Student: The target is a GYD domain-containing protein from Actinomycetes, possibly just one domain of it: MAHYLIEVGYTPQSWSSQIDRPASPIDRISPSLAACGGTLQSLYYAFGEVDVVGVIDFPTPEDAAAFALAIGSSGALRLFRTTPLMSVDQGLESLRRAGEIRRHYAPPLTVSVVDQPARS

The starting design is an 85-residue minibinder: SSEAFLNVAQMFEEAQEKLSSEGNEEEAVKILYEILDELEAMRKNGEISDKYLDIIIDALEKLLEQYPDNKDLKEVLEQAKALKN

Modelled complex:
């Protein structure tokens, strides 16, 4: 299972319809979520640059993609964005690895130019 | 690979966002044609099944319902359907 940040923006028409008949977005996505093997960790209204933010776990990247295409292509959304996430531990390991790799890398920017012209 | 299909979905997400904002239609169309190029490459390599191609075609059809006068989106949809043959 991997973690995905989901961000949603509704059209003004969708908001108008939702105000007329309020309903939980969790109930709306539950059948599609189950079909993709997804597990909802959290979902919040944001009322800012995006309108809904959540974290969903999917078994594979294909499941996340199928969910995004199925839900994001509805006429109610101006934006649907899917971002694979790392845990803090995974991020820290990546930084530690970057530090190790950097010590072994000689950038190919100036070495051959500097070494050659110094000959008489 | 499993990451290639997710990349196409994220490209679709970007195109949809660009279509929803003023002044970005041309950029959105470029991304839509890039999606076609990726799908064609995946099809030639046997990396995408009809199942996943149908999911993308359905998404493009729904996007066209939102932007029914977009001629480039119509063209992209027709070419995506042609990849099934």
């Amino acid at each position: 299972m991997a973690h995905y940040l989901i961000e949603v923006g509704y059209t003004p028409q969708s908001w108008s319809s939702q105000i007329d008949r309020p309903a939980s977005p969790i109930d709306r996505i539950s059948p599609s979520l189950a079909a993709c093997g997804g597990t909802l960790q959290s979902l919040y209204y944001a009322f800012g640059e995006v309108d809904v933010v959540g974290v969903i776990d999917f078994p594979t990247p294909e499941d996340a993609a199928a969910f995004a295409l199925a839900i994001g292509s509805s006429g109610a959304l101006r934006l649907f964005r899917t971002t694979p996430l790392m845990s803090v531990d995974q991020g820290l390991e990546s930084l530690r690895r970057a530090g190790e790799i950097r010590r072994h890398y000689a950038p190919p920017l100036t070495v051959s130019v500097v070494d050659q012209p110094a000959r008489s | 690979s499993s990451e290639a299909f997710l990349n196409v979905a994220q490209m679709f997400e970007e195109a949809q966002e660009k279509l929803s904002s003023e002044g970005n239609e041309e950029e959105a169309v470029k991304i839509l044609y890039e999606i076609l190029d990726e799908l064609e490459a995946m099809r030639k390599n046997g990396e995408i099944s009809d199942k996943y191609l149908d999911i993308i075609i359905d998404a493009l059809e729904k996007l066209l319902e939102q932007y029914p006068d977009n001629k480039d989106l119509k063209e992209v949809l027709e070419q995506a359907k042609a990849l099934k043959n």

Where do they meet?

Tutor: The target offers a helix running through P61 to S73, a loop including S74, G75 and L77, and a strand from R78 to P84. Binder helix 1 lies against both helix and strand, while binder helix 3 touches the helix and loop. All structures and binding effects here are computed, not measured. Each design is compared with the best so far, the reference.

Student: Is S21E+A80S predicted to hurt binding?

Tutor: No, it helps. Neither position, in binder helices 1 and 4, holds a steady target contact before or after, so the interface doesn't explain the gain. This becomes the reference.

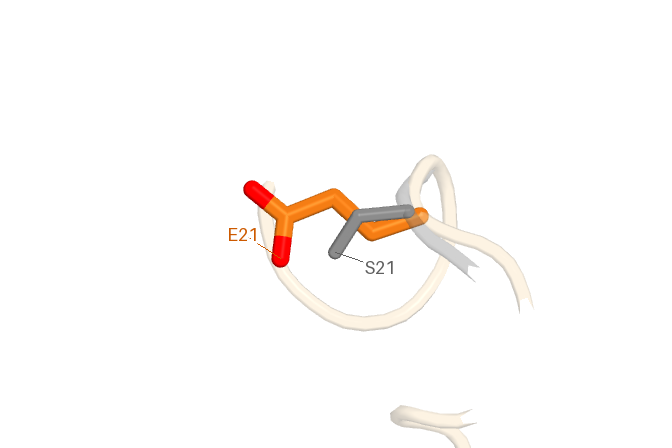
S21E, with the old side chain gray and the new one orange; target residues, blue in these close-ups, are too distant to appear. These views use one predicted model apiece and draw its polar contacts as dashes; the discussion ignores those that don't recur across predictions.

Student: Would F5N be a predicted gain or loss?

Tutor: Neither, so F5 stays. Its ring in helix 1 covers the target's E62, A65 and L69, whereas asparagine only grazes the first two. Binder Y52 shifts from E62 onto A65 and L69, perhaps making up for the missing ring.

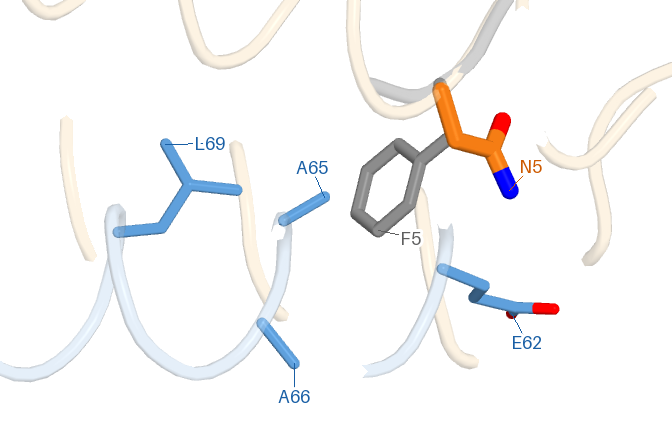
F5N beside target E62, A65, A66 and L69.

Student: Good or bad for predicted binding: S20V?

Tutor: Very good. Serine, in helix 1, touches the target's R78 and hydrogen-bonds to its backbone. Valine gives up the bond but keeps the contact, and its nonpolar surface may better suit arginine's hydrocarbon stem. Binder E21 also gains a salt bridge with R78, and binder I56 reaches target L69. V20 joins the reference.

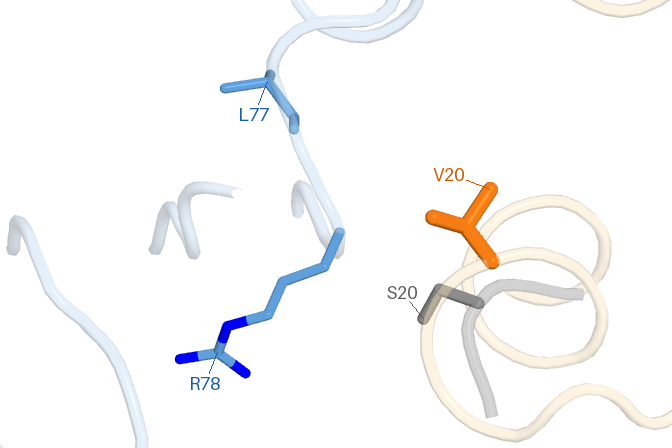
S20V beside target L77 and R78.

Student: Does A9V render the modelled binder less effective?

Tutor: Yes, far less, so A9 stays. Both residues sit against the target's A65 and L69, but with valine, binder F12 loses target S73, while binder S2 gains E62. The helices probably approach too closely here for a branched side chain.

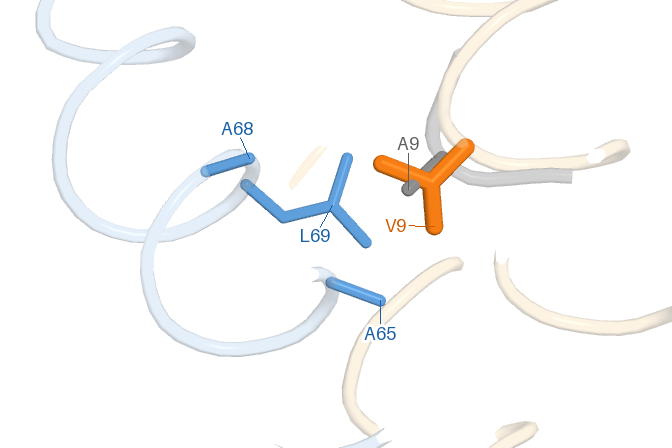
A9V beside target A65, A68 and L69.

Student: Is S2G expected to hurt binding?

Tutor: No, binding is essentially unchanged, and the reference stands. At the tip of helix 1, serine only brushes the target's P61 and E62. Glycine hydrogen-bonds to E62 through its backbone, and binder L6 picks up target A64, with no clear benefit.

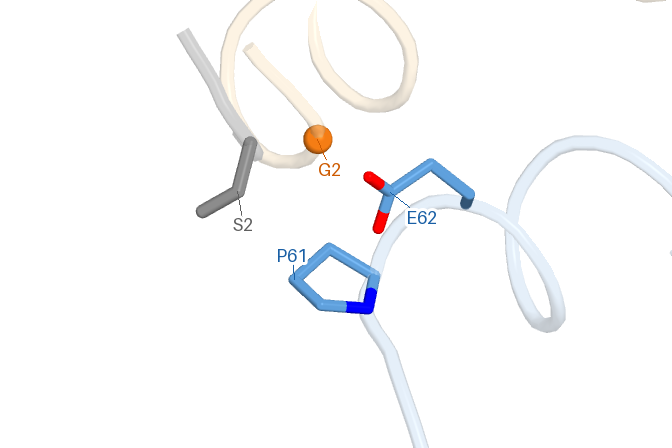
S2G beside target P61 and E62.

Student: Would E13R+Q16I be a gain or a loss?

Tutor: A large predicted loss, so both are dropped. In helix 1, E13 lies along the target's F80, R81 and T82, hydrogen-bonding to T82's side chain and backbone, while Q16 bonds to the backbone of target G72. The variant has no reliable placement. Arginine reverses the charge near R81 and isoleucine's side chain cannot hydrogen-bond, so either could be responsible.

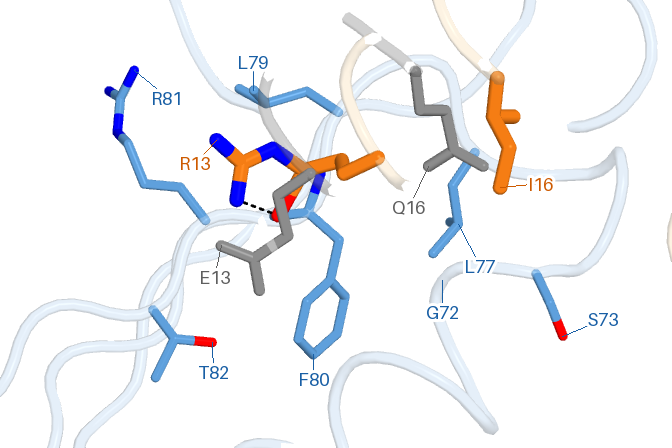
E13R+Q16I beside target G72, S73, F80, R81 and T82.

Student: Good or bad: V20Q+Q66A?

Tutor: Very bad for predicted binding, and we keep neither. Q20 still touches the target's R78 and adds a hydrogen bond to the L77 backbone, but binder E21 loses its salt bridge with R78. In helix 3, alanine gives up Q66's contact with target G75. Either loss may matter, and the new bond doesn't compensate.

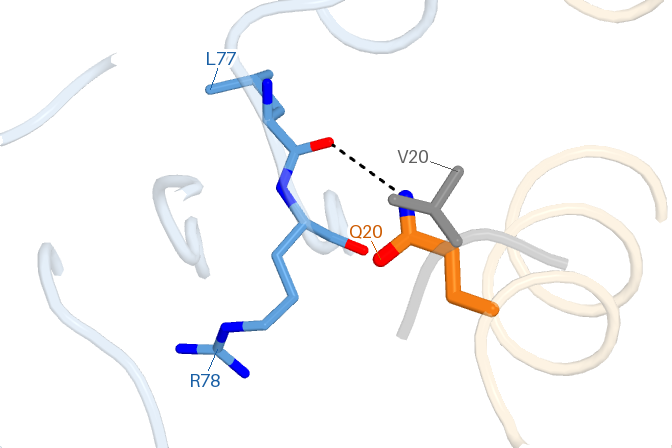
V20Q beside target L77 and R78.

Student: Does Q16R+E17Y render the binder less effective?

Tutor: Yes, less effective in the prediction, so the reference holds. R16 extends glutamine's bond with target G72 to the backbones of S74 and L77, and leans on S73 and L77. Tyrosine keeps E17's contact with target L79 but forfeits the salt bridge to R81. That may outweigh arginine's additions, though the two aren't separated.

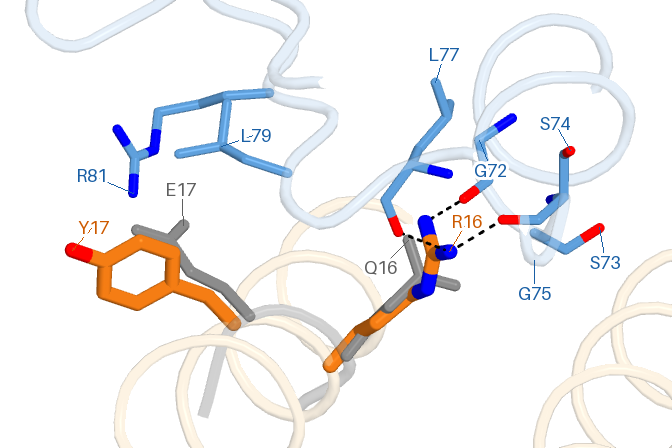
Q16R+E17Y beside target G72, S74, L77, L79 and R81.

Student: Is Q16K+I56V predicted to hurt?

Tutor: No, it helps, and both enter the reference. Where glutamine bonds only to target G72, lysine reaches the backbones of G72, S74 and L77. Carbonyl oxygens exposed at a helix end are natural partners for its positive charge. In helix 3, valine largely withdraws from target L69. Binder E17 also settles against R81, and Q66 bonds to the target's S73 backbone. Lysine is a plausible contributor, but isn't tested alone.

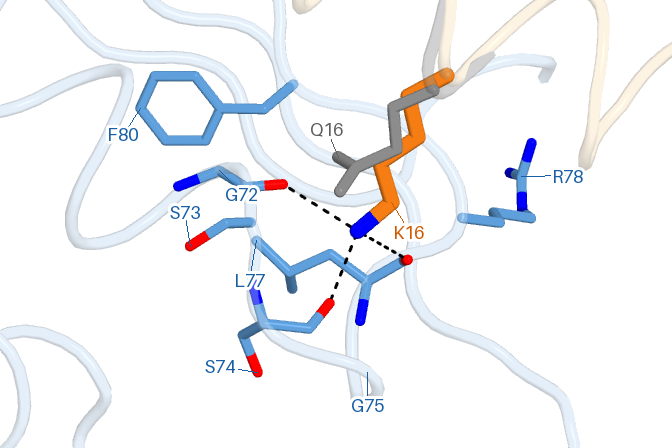
Q16K beside target G72, S74 and L77.

Student: Would Y52N be a gain or a loss?

Tutor: A predicted gain, and it is carried forward. Tyrosine, in helix 3, rests against the target's E62. Asparagine keeps that contact and adds a hydrogen bond. A compact amide may suit this acidic spot better than a bulky ring.

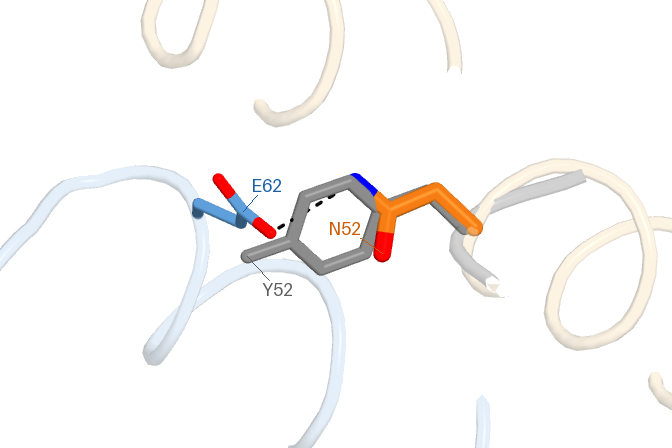
Y52N beside target E62.

Student: Good or bad for modelled binding: K16F?

Tutor: Very bad, so lysine stays. Its bonds to the target's G72, S74 and L77 give way to a complex too uncertain to describe. Phenylalanine's ring cannot donate hydrogen bonds, and probably crowds the loop.

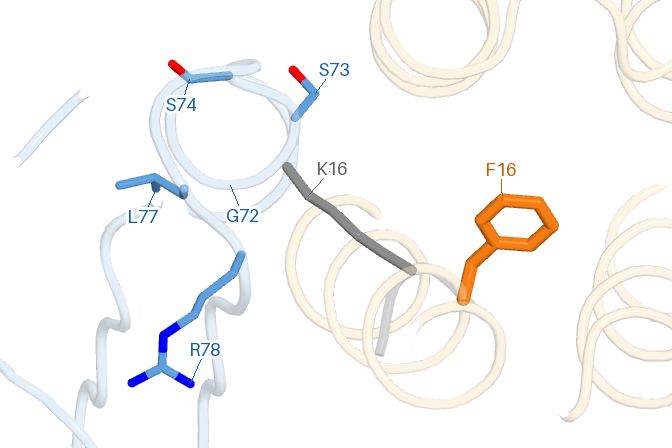
K16F laid onto the reference pose, beside target G72, S74 and L77.

Student: Does E21D+A59D render the binder less effective?

Tutor: Yes, far less by prediction, with no trustworthy pose, and neither is kept. E21 lies against the target's R78 and L79 and pairs with R78's charge, which shorter aspartate might struggle to reach. A59, in helix 3, touches target L69, a poor neighbor for a charge. Both explanations are possible.

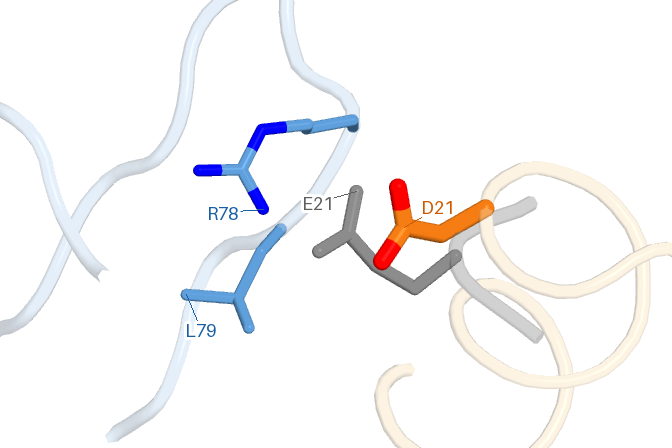
E21D beside target R78 and L79.

Student: Is E3L+A59V expected to hurt binding?

Tutor: Yes, badly, so the reference stands. Leucine in helix 1 firms up E3's faint contact with target P61, and valine keeps alanine's contact with L69 while adding S73. But binder L6 moves from P61 toward A64, T82 and P84, binder F12 loses S73, and E13 loses R81. Added bulk at either position may be displacing helix 1.

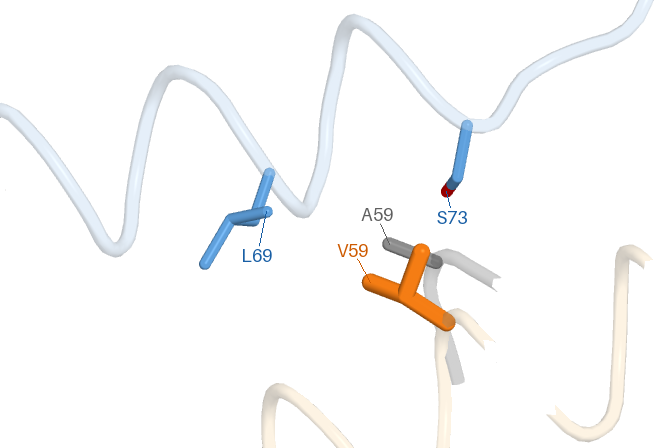
A59V beside target L69 and S73.

Student: Would K16Y be a gain or a loss?

Tutor: A large predicted loss, and lysine remains. As with phenylalanine, no dependable pose emerges. Tyrosine's hydroxyl can donate a hydrogen bond, but on a rigid, uncharged ring it seems a poor substitute for lysine's reach to the target's G72, S74 and L77.

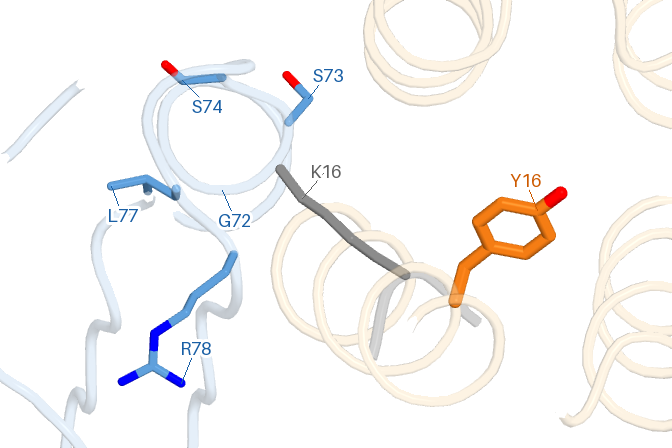
K16Y laid onto the reference pose, beside target G72, S74 and L77.

Student: Good or bad: S2T+E13Q?

Tutor: Bad for predicted binding, and both are dropped. Threonine loosens serine's contact with the target's P61 and E62. Glutamine gives up E13's bonds to T82 and contact with R81, instead bonding to the A68 backbone and touching G72 and F80. Binder E21 also loses L79. Since position 2 tolerates glycine, I suspect the weakened hold on the strand, though that isn't isolated.

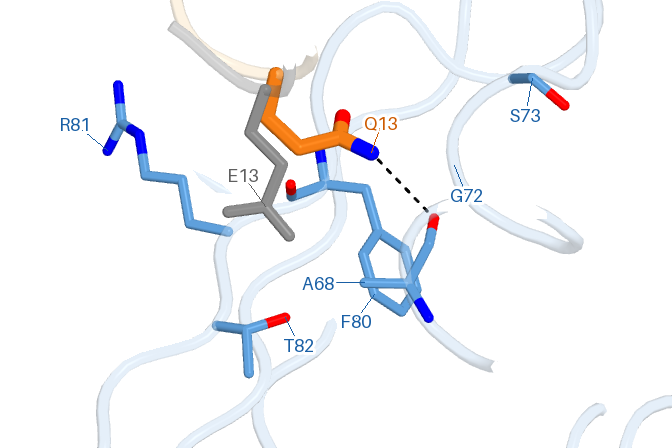
E13Q beside target A68, G72, F80, R81 and T82.

Student: Does E21Y+A59K render the binder less effective?

Tutor: Yes, far less in the model, which finds no convincing placement, so we keep neither. Tyrosine cannot form E21's salt bridge with target R78, and lysine puts a long, charged side chain where A59 meets target L69. Either could do the damage.

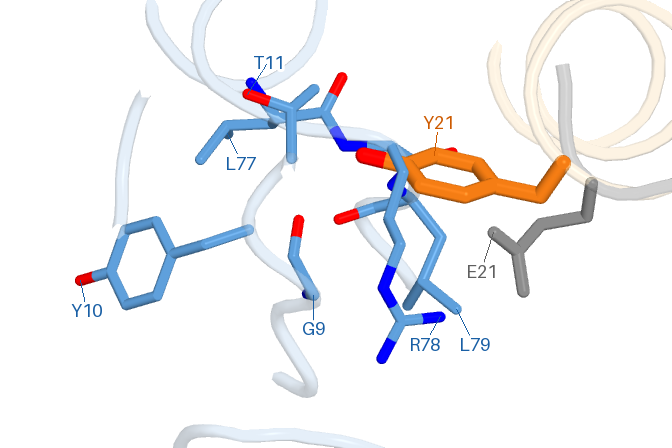
E21Y laid onto the reference pose, beside target L77, R78 and L79.

Student: Is S2R predicted to hurt binding?

Tutor: No, binding is essentially unchanged, so serine stays. Arginine trades the target's P61 and E62 for T60. Binder N52 also loses its contact and bond with E62, which cautions against crediting that bond alone for the Y52N gain.

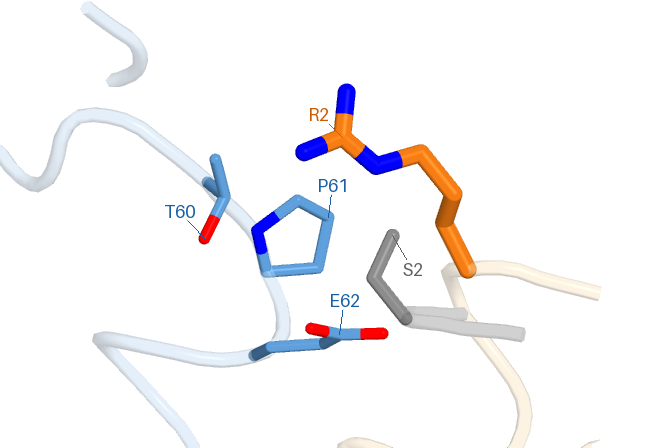
S2R beside target T60, P61 and E62.

Student: Which design is best overall?

Tutor: The one carrying Q16K+S20V+S21E+Y52N+I56V+A80S. It is predicted to bind far better than the start, with a confidently modelled interface. Its sequence is: SSEAFLNVAQMFEEAKEKLVEEGNEEEAVKILYEILDELEAMRKNGEISDKNLDIVIDALEKLLEQYPDNKDLKEVLEQSKALKN

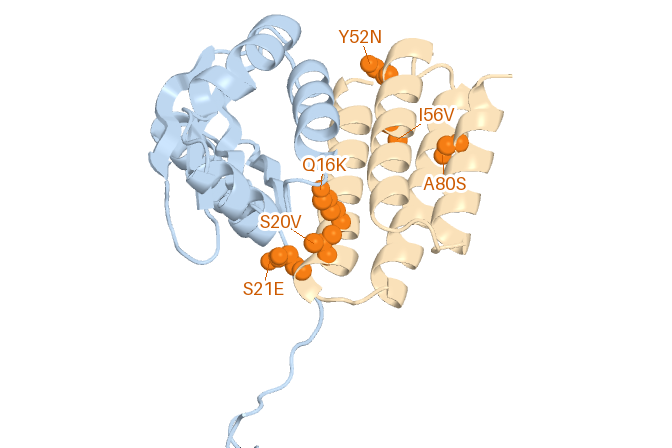
The final complex, with the target pale blue, the binder pale orange and side chains that differ from the start as orange spheres.

Student: So what does this target want from a binder?

Tutor: Along the target's strand, the predictions favor valine at binder position 20 against R78, flanked by glutamates: E13 bonding to T82, E17 pairing with R81 and E21 with R78. Valine's benefit is shown alone, while the case for the glutamates rests on paired mutations. At the end of the target's helix, they favor lysine at 16, donating hydrogen bonds to the backbone, and strongly disfavor aromatic rings there.

Facing the target's A65 and L69, they favor alanine at 9, where even valine is costly. Alanine also looks safest at 59, though its replacements always come with another mutation. Near the target's E62, asparagine at 52 does better than tyrosine. Position 2 is permissive, and 5 tolerates asparagine, at least with Y52 present. Above all, the predictions favor keeping the helix contact snug and the strand's polar partners in place, and avoiding bulk that adds a local contact while disturbing the rest.